# Nanobody substitutions against a Mycobacteriaceae antibiotic biosynthesis monooxygenase

Target, antibiotic biosynthesis monooxygenase from Mycobacteriaceae: MAHIVVISRIQVKHGQREAALEALREEIEASHHEDGVVKFALHEDPEDALKLLMVEVYRAEEDIDSHYKQPYFLELVNRMGELFDGLPTADRFVGLPFGDPAKGQLA

Starting nanobody (VHH), numbered sequentially along the chain: EVKLVESGGGLVQPGGSLRLSCAASGSISNFALMGWYRQTPGKQRDLVADIFSDGDTNYGDSVKGRFTISRDNTKNTVYLQMNSLKPEDTAVYYCYGFERYRGGYWGQGTQVTVSS

All structures and outcomes here are computed predictions, and none has been checked by experiment.

## Round 1: Tyr101Gly

With Tyr101Gly, in CDR3, the nanobody comes out ahead of the starting design in the prediction. Tyr101 lies against the target's Glu61 and Arg92 and hydrogen-bonds to Glu61. Glycine gives up those side-chain contacts, and its backbone instead hydrogen-bonds to the backbone of Asp91 and Arg92, on a target strand. Glycine can adopt conformations that other residues find costly, which may let CDR3 settle along that strand. This variant becomes the incumbent, the best design so far and the basis for the next substitution.

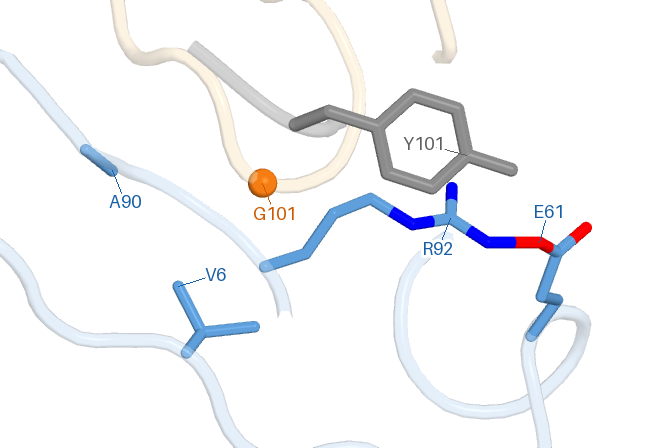
Tyr101Gly near the target's Val6, Glu61, Ala90 and Arg92, with the old side chain in gray, the new residue in orange and target residues in blue. These views use one predicted model apiece and draw its polar contacts as dashes; the text counts only contacts that most of the models share.

## Round 2: Asp54Val/Gly101Ile

Asp54Val/Gly101Ile ranks far lower than the incumbent, and the model cannot place the nanobody with confidence. In the incumbent, Asp54 of CDR2 forms a salt bridge with the target's Lys69, which valine cannot make. Isoleucine puts a branched side chain where Gly101 pairs with the target strand. Either change could be harmful, and this round does not separate them. Neither is kept.

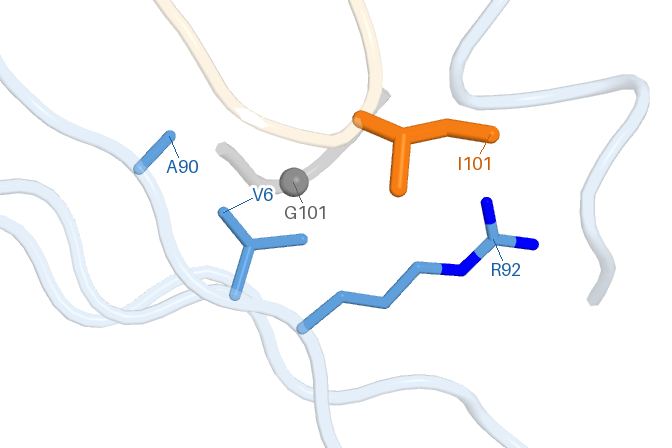
Gly101Ile beside the target's Val6, Ala90 and Arg92.

## Round 3: Arg102Ser

Arg102Ser leaves predicted affinity about where it was. Arg102, in CDR3, makes a salt bridge with the target's Asp91 and a backbone hydrogen bond with Ala90, whereas serine only grazes Thr89 and Ala90. The nanobody's Arg100 meanwhile gains a hydrogen bond involving the backbone, with the target's Arg92, which may offset the loss. The incumbent keeps Arg102.

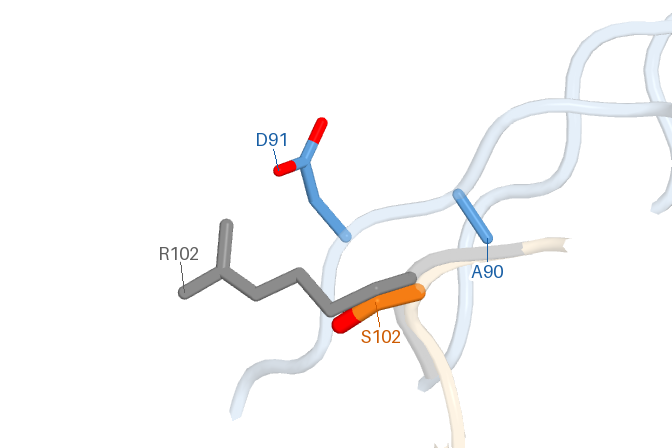
Arg102Ser with the target's Ala90 and Asp91.

## Round 4: Asp54Gln

Asp54Gln is predicted to bind far more weakly, and no reliable binding position emerges. Glutamine is polar, but it is longer than aspartate and lacks the charge needed for the salt bridge to the target's Lys69. Since this substitution is made alone, it suggests that the short acidic side chain is an important anchor, and that losing it could be enough to explain round 2. Asp54 stays.

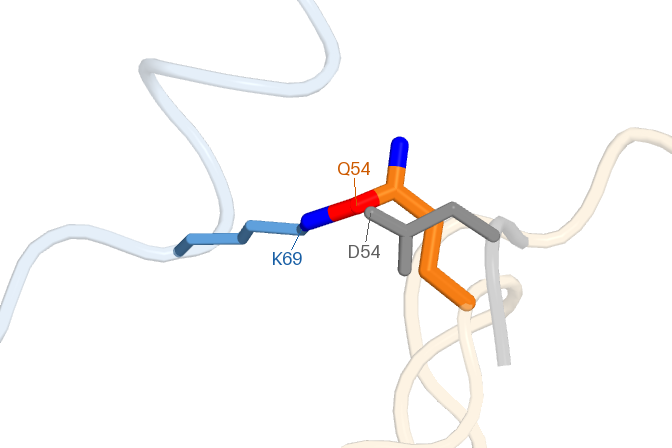
Asp54Gln next to the target's Lys69.

## Round 5: Gly101Ala

Gly101Ala falls behind the incumbent in the prediction, with the placement of the nanobody again uncertain. Alanine adds only a methyl group, but it also restricts the backbone that pairs with the target's Asp91 and Arg92. Size alone is an unlikely explanation, because the starting design accommodates tyrosine here. More plausibly, alanine loses the freedom of glycine without supplying the contacts of tyrosine. Gly101 is retained.

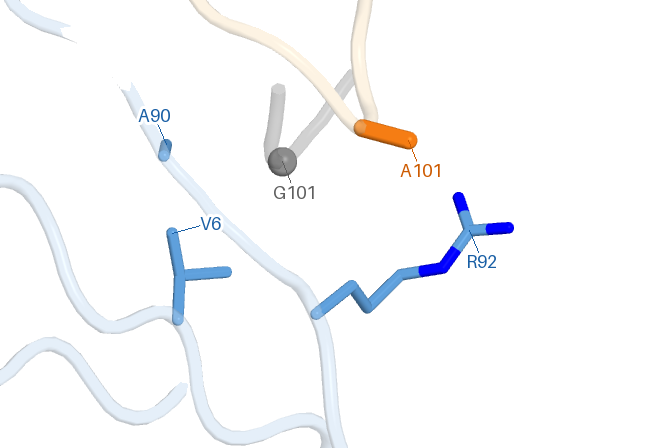
Gly101Ala near the target's Val6, Ala90 and Arg92.

## Round 6: Gly101Arg/Gly104Leu

Predicted affinity falls with Gly101Arg/Gly104Leu, and the modelled complex is too uncertain to read new contacts from. Both CDR3 glycines hydrogen-bond to the target's backbone in the incumbent, Gly101 at Asp91 and Arg92, and Gly104 at Pro88. Replacing them probably constrains the loop, and arginine could also bring positive charge close to the target's Arg92. The effect cannot be assigned to either substitution, and both are dropped.

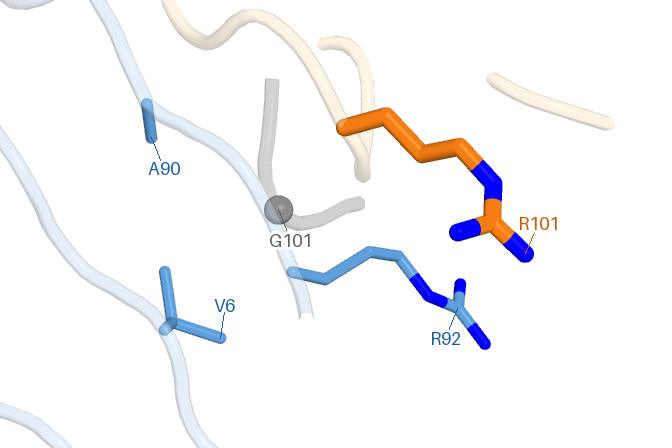
Gly101Arg, with the variant laid onto the earlier design's pose, near the target's Val6, Ala90 and Arg92.

## Round 7: Tyr105Met

The Tyr105Met variant ranks level with the incumbent. At this position near the end of CDR3, tyrosine and methionine both make only glancing contact with the target's Leu87. The side chain seems to contribute little to the interface, and the incumbent is unchanged.

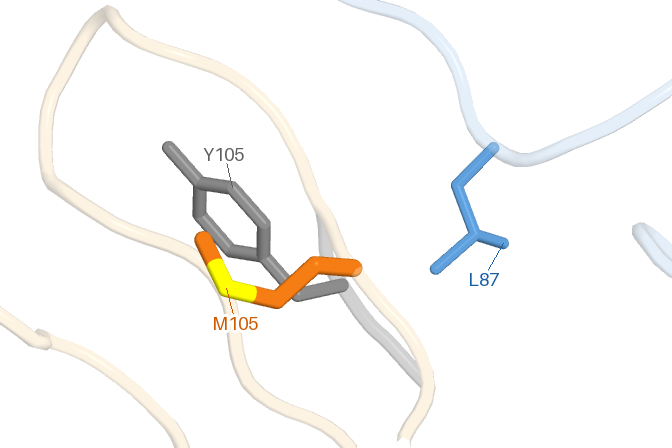
Tyr105Met beside the target's Leu87.

## Round 8: Gly103Asp

With Gly103Asp, the modelled interaction gets much stronger. Gly103, in CDR3, only brushes the target's Pro88, Thr89 and Ala90. Aspartate rests against Thr89 and hydrogen-bonds to the backbone of Ala90, so a short polar side chain appears to suit this edge of the strand.

The surrounding contacts shift too. The nanobody's Leu33 takes over contact with the target's Phe73 from Phe98. Arg100 gains a backbone-mediated hydrogen bond with the target's Arg92, though their like charges now sit close together. Gly101 loses its backbone pairing with Asp91 and Arg92, so that pairing is not indispensable. The gain may reflect this whole rearrangement, and the Asp103 variant becomes the incumbent.

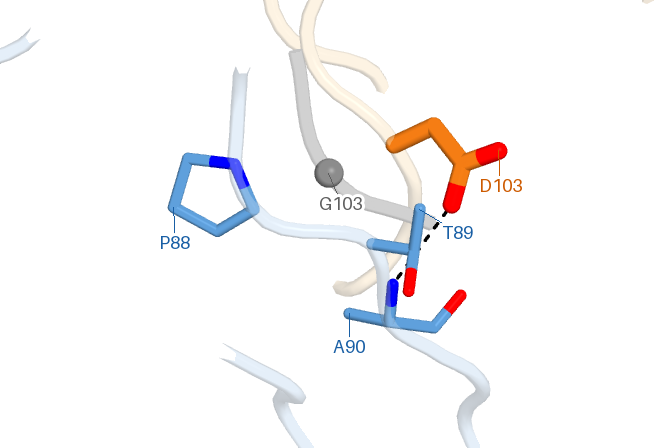
Gly103Asp alongside the target's Pro88, Thr89 and Ala90.

## Round 9: Leu33Phe

Leu33Phe, in CDR1, ranks lower than the incumbent. Leucine sits against the target's helical residues Phe73 and Leu74, and phenylalanine keeps those contacts while also reaching Tyr68. However, the nanobody's Phe98 loses its own contact with Tyr68, and Ser53 loses a hydrogen bond to the target's Asp65. The larger ring seems to displace useful interactions in an already occupied patch. Leu33 stays.

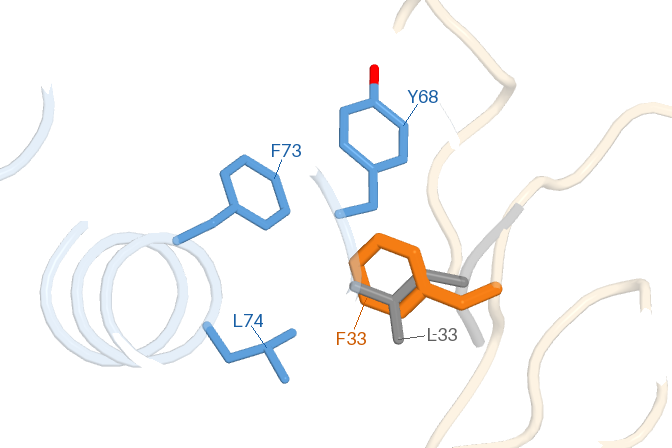
Leu33Phe among the target's Tyr68, Phe73 and Leu74.

## Round 10: Asp50Asn/Tyr96Ile

Asp50Asn/Tyr96Ile is predicted to bind more tightly. At position 50, in CDR2, aspartate and asparagine both lie at the fringe of the target's Leu74, so the main difference is the removal of a charge near a hydrophobic residue. At the base of CDR3, Tyr96 contacts the target's Val77, while the smaller isoleucine meets Leu87 instead. The framework residue Tyr37 gains a hydrogen bond to the target's Asn78, and Leu33 loses contact with Phe73.

Either the lost charge or the new hydrophobic fit could account for the gain. Both substitutions pass into the new incumbent.

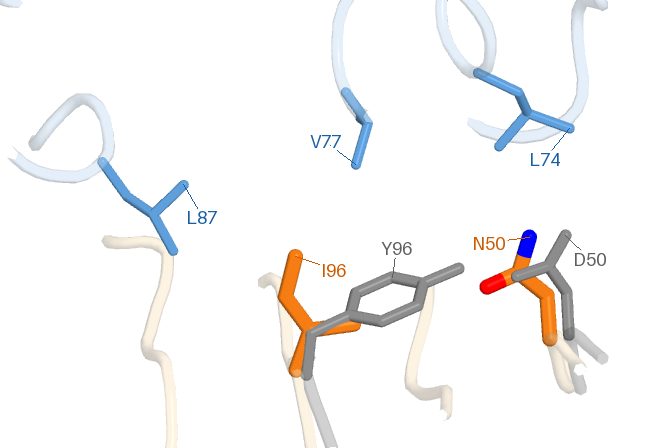
Tyr96Ile and Asp50Asn with the target's Leu74, Val77 and Leu87.

## Round 11: Arg102Ser/Tyr105Met

The modelled interaction gets weaker with Arg102Ser/Tyr105Met, although each substitution was neutral in an earlier design. In this incumbent, Arg102 forms a salt bridge with the target's Asp91 and lies against Arg92. Serine loses these contacts and only skims Tyr68 and Ala90. Position 105 remains marginal to the target's Leu87. The contacts point toward the loss of arginine, but the pair alone cannot establish that. The incumbent stands.

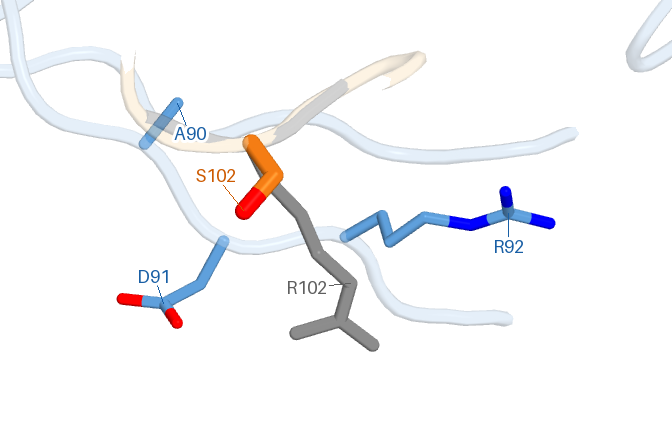
Arg102Ser near the target's Ala90, Asp91 and Arg92.

## Round 12: Tyr105Met

On its own, Tyr105Met makes no appreciable difference to predicted affinity. Methionine, like tyrosine, just brushes the target's Leu87. This suggests that the drop in round 11 comes from Arg102Ser, alone or in combination, and that the value of Arg102 depends on the surrounding sequence. The incumbent keeps Tyr105.

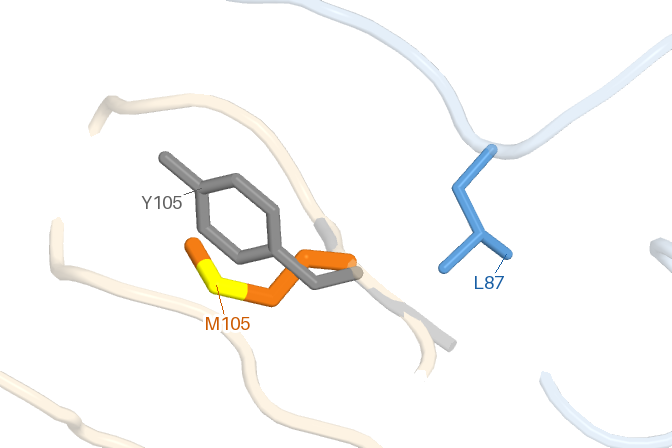
Tyr105Met and the target's Leu87.

## Round 13: Asn50Met/Gly104Met

Asn50Met/Gly104Met comes out far behind in the prediction. Met50 makes no consistent contact with the target, losing even the light touch of asparagine on Leu74. Met104 presses against the target's Met80, Leu87 and Pro88, but the backbone hydrogen bond from Gly104 to Pro88 disappears.

Elsewhere, Leu33 gains contact with the target's Tyr68, while Ile96 leaves Leu87, Ala32 leaves Asp65, and Tyr37 loses its hydrogen bond to Asn78. A bulky residue at 104 may push the interface out of alignment, which would fit round 6, but neither round changes that position alone. Both substitutions are discarded.

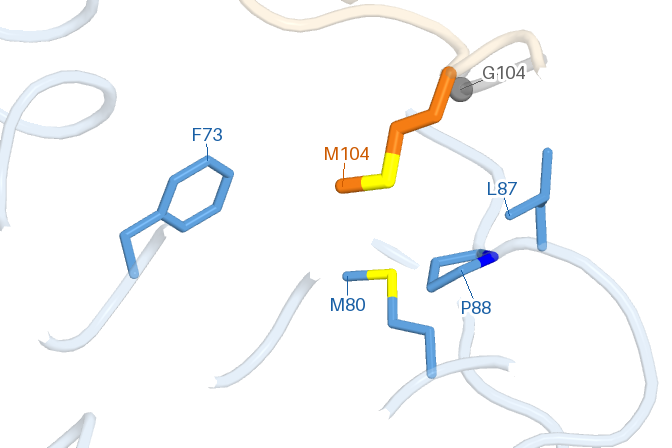
Gly104Met among the target's Phe73, Met80, Leu87 and Pro88.

## Round 14: Asp103Trp

Predicted affinity falls sharply with Asp103Trp. Tryptophan lies on the target's Thr89 and Ala90 but does not reproduce the hydrogen bond from aspartate to the Ala90 backbone. The nanobody also loses the contacts of Ile96 with Leu87 and Arg100 with Glu61, along with the hydrogen bond from Tyr37 to Asn78. These scattered losses suggest that the large ring disturbs how the nanobody sits. Asp103 remains in the incumbent.

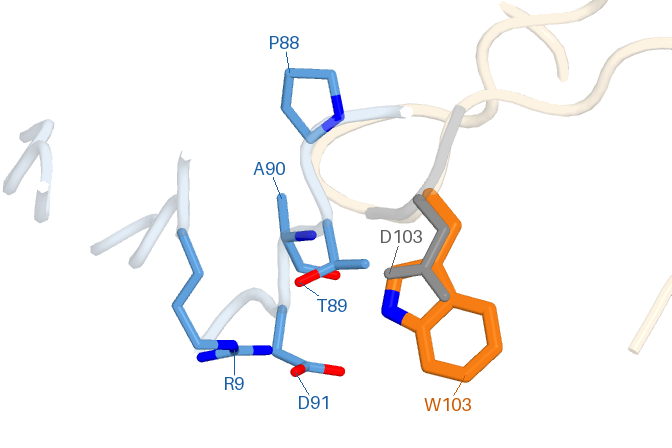
Asp103Trp near the target's Arg9, Pro88, Thr89, Ala90 and Asp91.

## Round 15: Asp103Gly/Tyr105Met

Asp103Gly/Tyr105Met ranks higher than the incumbent. Glycine gives up the aspartate's contacts and again only grazes the target's Pro88, Thr89 and Ala90, while Met105 stays at the edge of Leu87. Backbone hydrogen bonds return between Gly101 and the target's Asp91, and between Arg102 and Ala90. In exchange, Arg100 leaves the target's Glu61, Arg102 leaves Arg92, and Gly101 loses a hydrogen bond to Tyr68.

Tyr105Met alone is neutral in this incumbent, so the return to glycine probably matters, perhaps together with methionine. The contacts do not fully explain why aspartate helps in round 8 and glycine is favored now, though positions 50, 96 and 105 have changed since then. Both substitutions are carried forward.

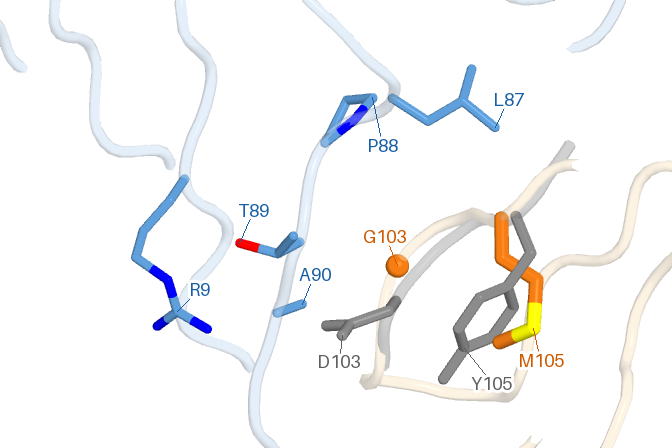
Asp103Gly and Tyr105Met with the target's Arg9, Leu87, Pro88, Thr89 and Ala90.

## Round 16: Phe52Ala

The Phe52Ala variant is predicted to bind much more weakly. Phe52, in CDR2, spans the target's Lys69 and Leu74, whereas alanine reaches only Lys69. The ring probably covers hydrophobic surface on Leu74 and on the lysine's aliphatic stem, which a methyl group is too small to do. The incumbent keeps Phe52.

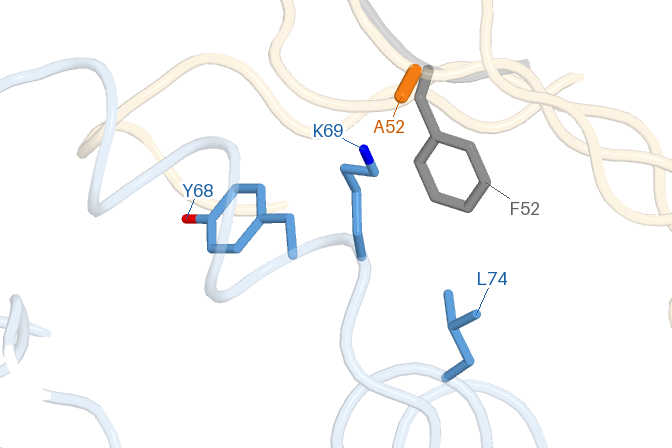
Phe52Ala near the target's Tyr68, Lys69 and Leu74.

## The resulting design

The best design overall is the one from round 15, which differs from the start by Asp50Asn/Tyr96Ile/Tyr101Gly/Tyr105Met. It ranks far higher than the starting nanobody, and its interface is modelled with confidence.

Final sequence: EVKLVESGGGLVQPGGSLRLSCAASGSISNFALMGWYRQTPGKQRDLVANIFSDGDTNYGDSVKGRFTISRDNTKNTVYLQMNSLKPEDTAVYYCIGFERGRGGMWGQGTQVTVSS

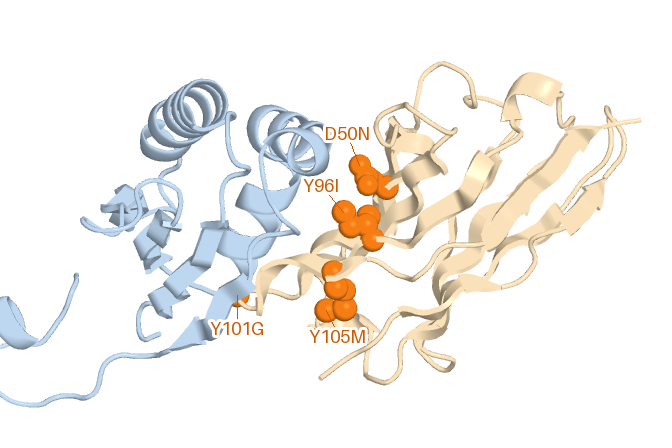
The whole final complex, with the target in pale blue, the nanobody in pale orange and the side chains that differ from the start as orange spheres.

## What the target wants from a binder

On the target's helices, the predictions favor acidic and aromatic side chains around Lys69. The nanobody's Asp54 and Asp56 form salt bridges to it, and Phe52 bridges it and Leu74. Neutralizing Asp54 or shrinking Phe52 carries a large predicted cost. Phe98 covers the target's Tyr68, Phe73, Val77 and Met80, and next to it leucine is favored over phenylalanine at 33. Arg100 and Ser53 engage the target's Asp65, Tyr37 meets Val77 and Asn78, and Ile96 and Trp106 contact Leu87. Of these, only position 96 is varied, and isoleucine is favored there in combination with a neutral Asn50.

From Pro88 to Arg92 of the target, the predictions favor a CDR3 that can pair backbone to backbone. Glycine is the preferred residue at 101, and it is the safer choice at 104, where larger residues appear only in lower-ranked pairs. Arg102 supplies a salt bridge to the target's Asp91 and is worth keeping. Position 103 suits glycine or aspartate depending on the rest of the sequence, and position 105 accepts tyrosine or methionine. The main thing to avoid is added bulk at 33, 103 and probably 104, where new hydrophobic contacts come at the expense of existing ones.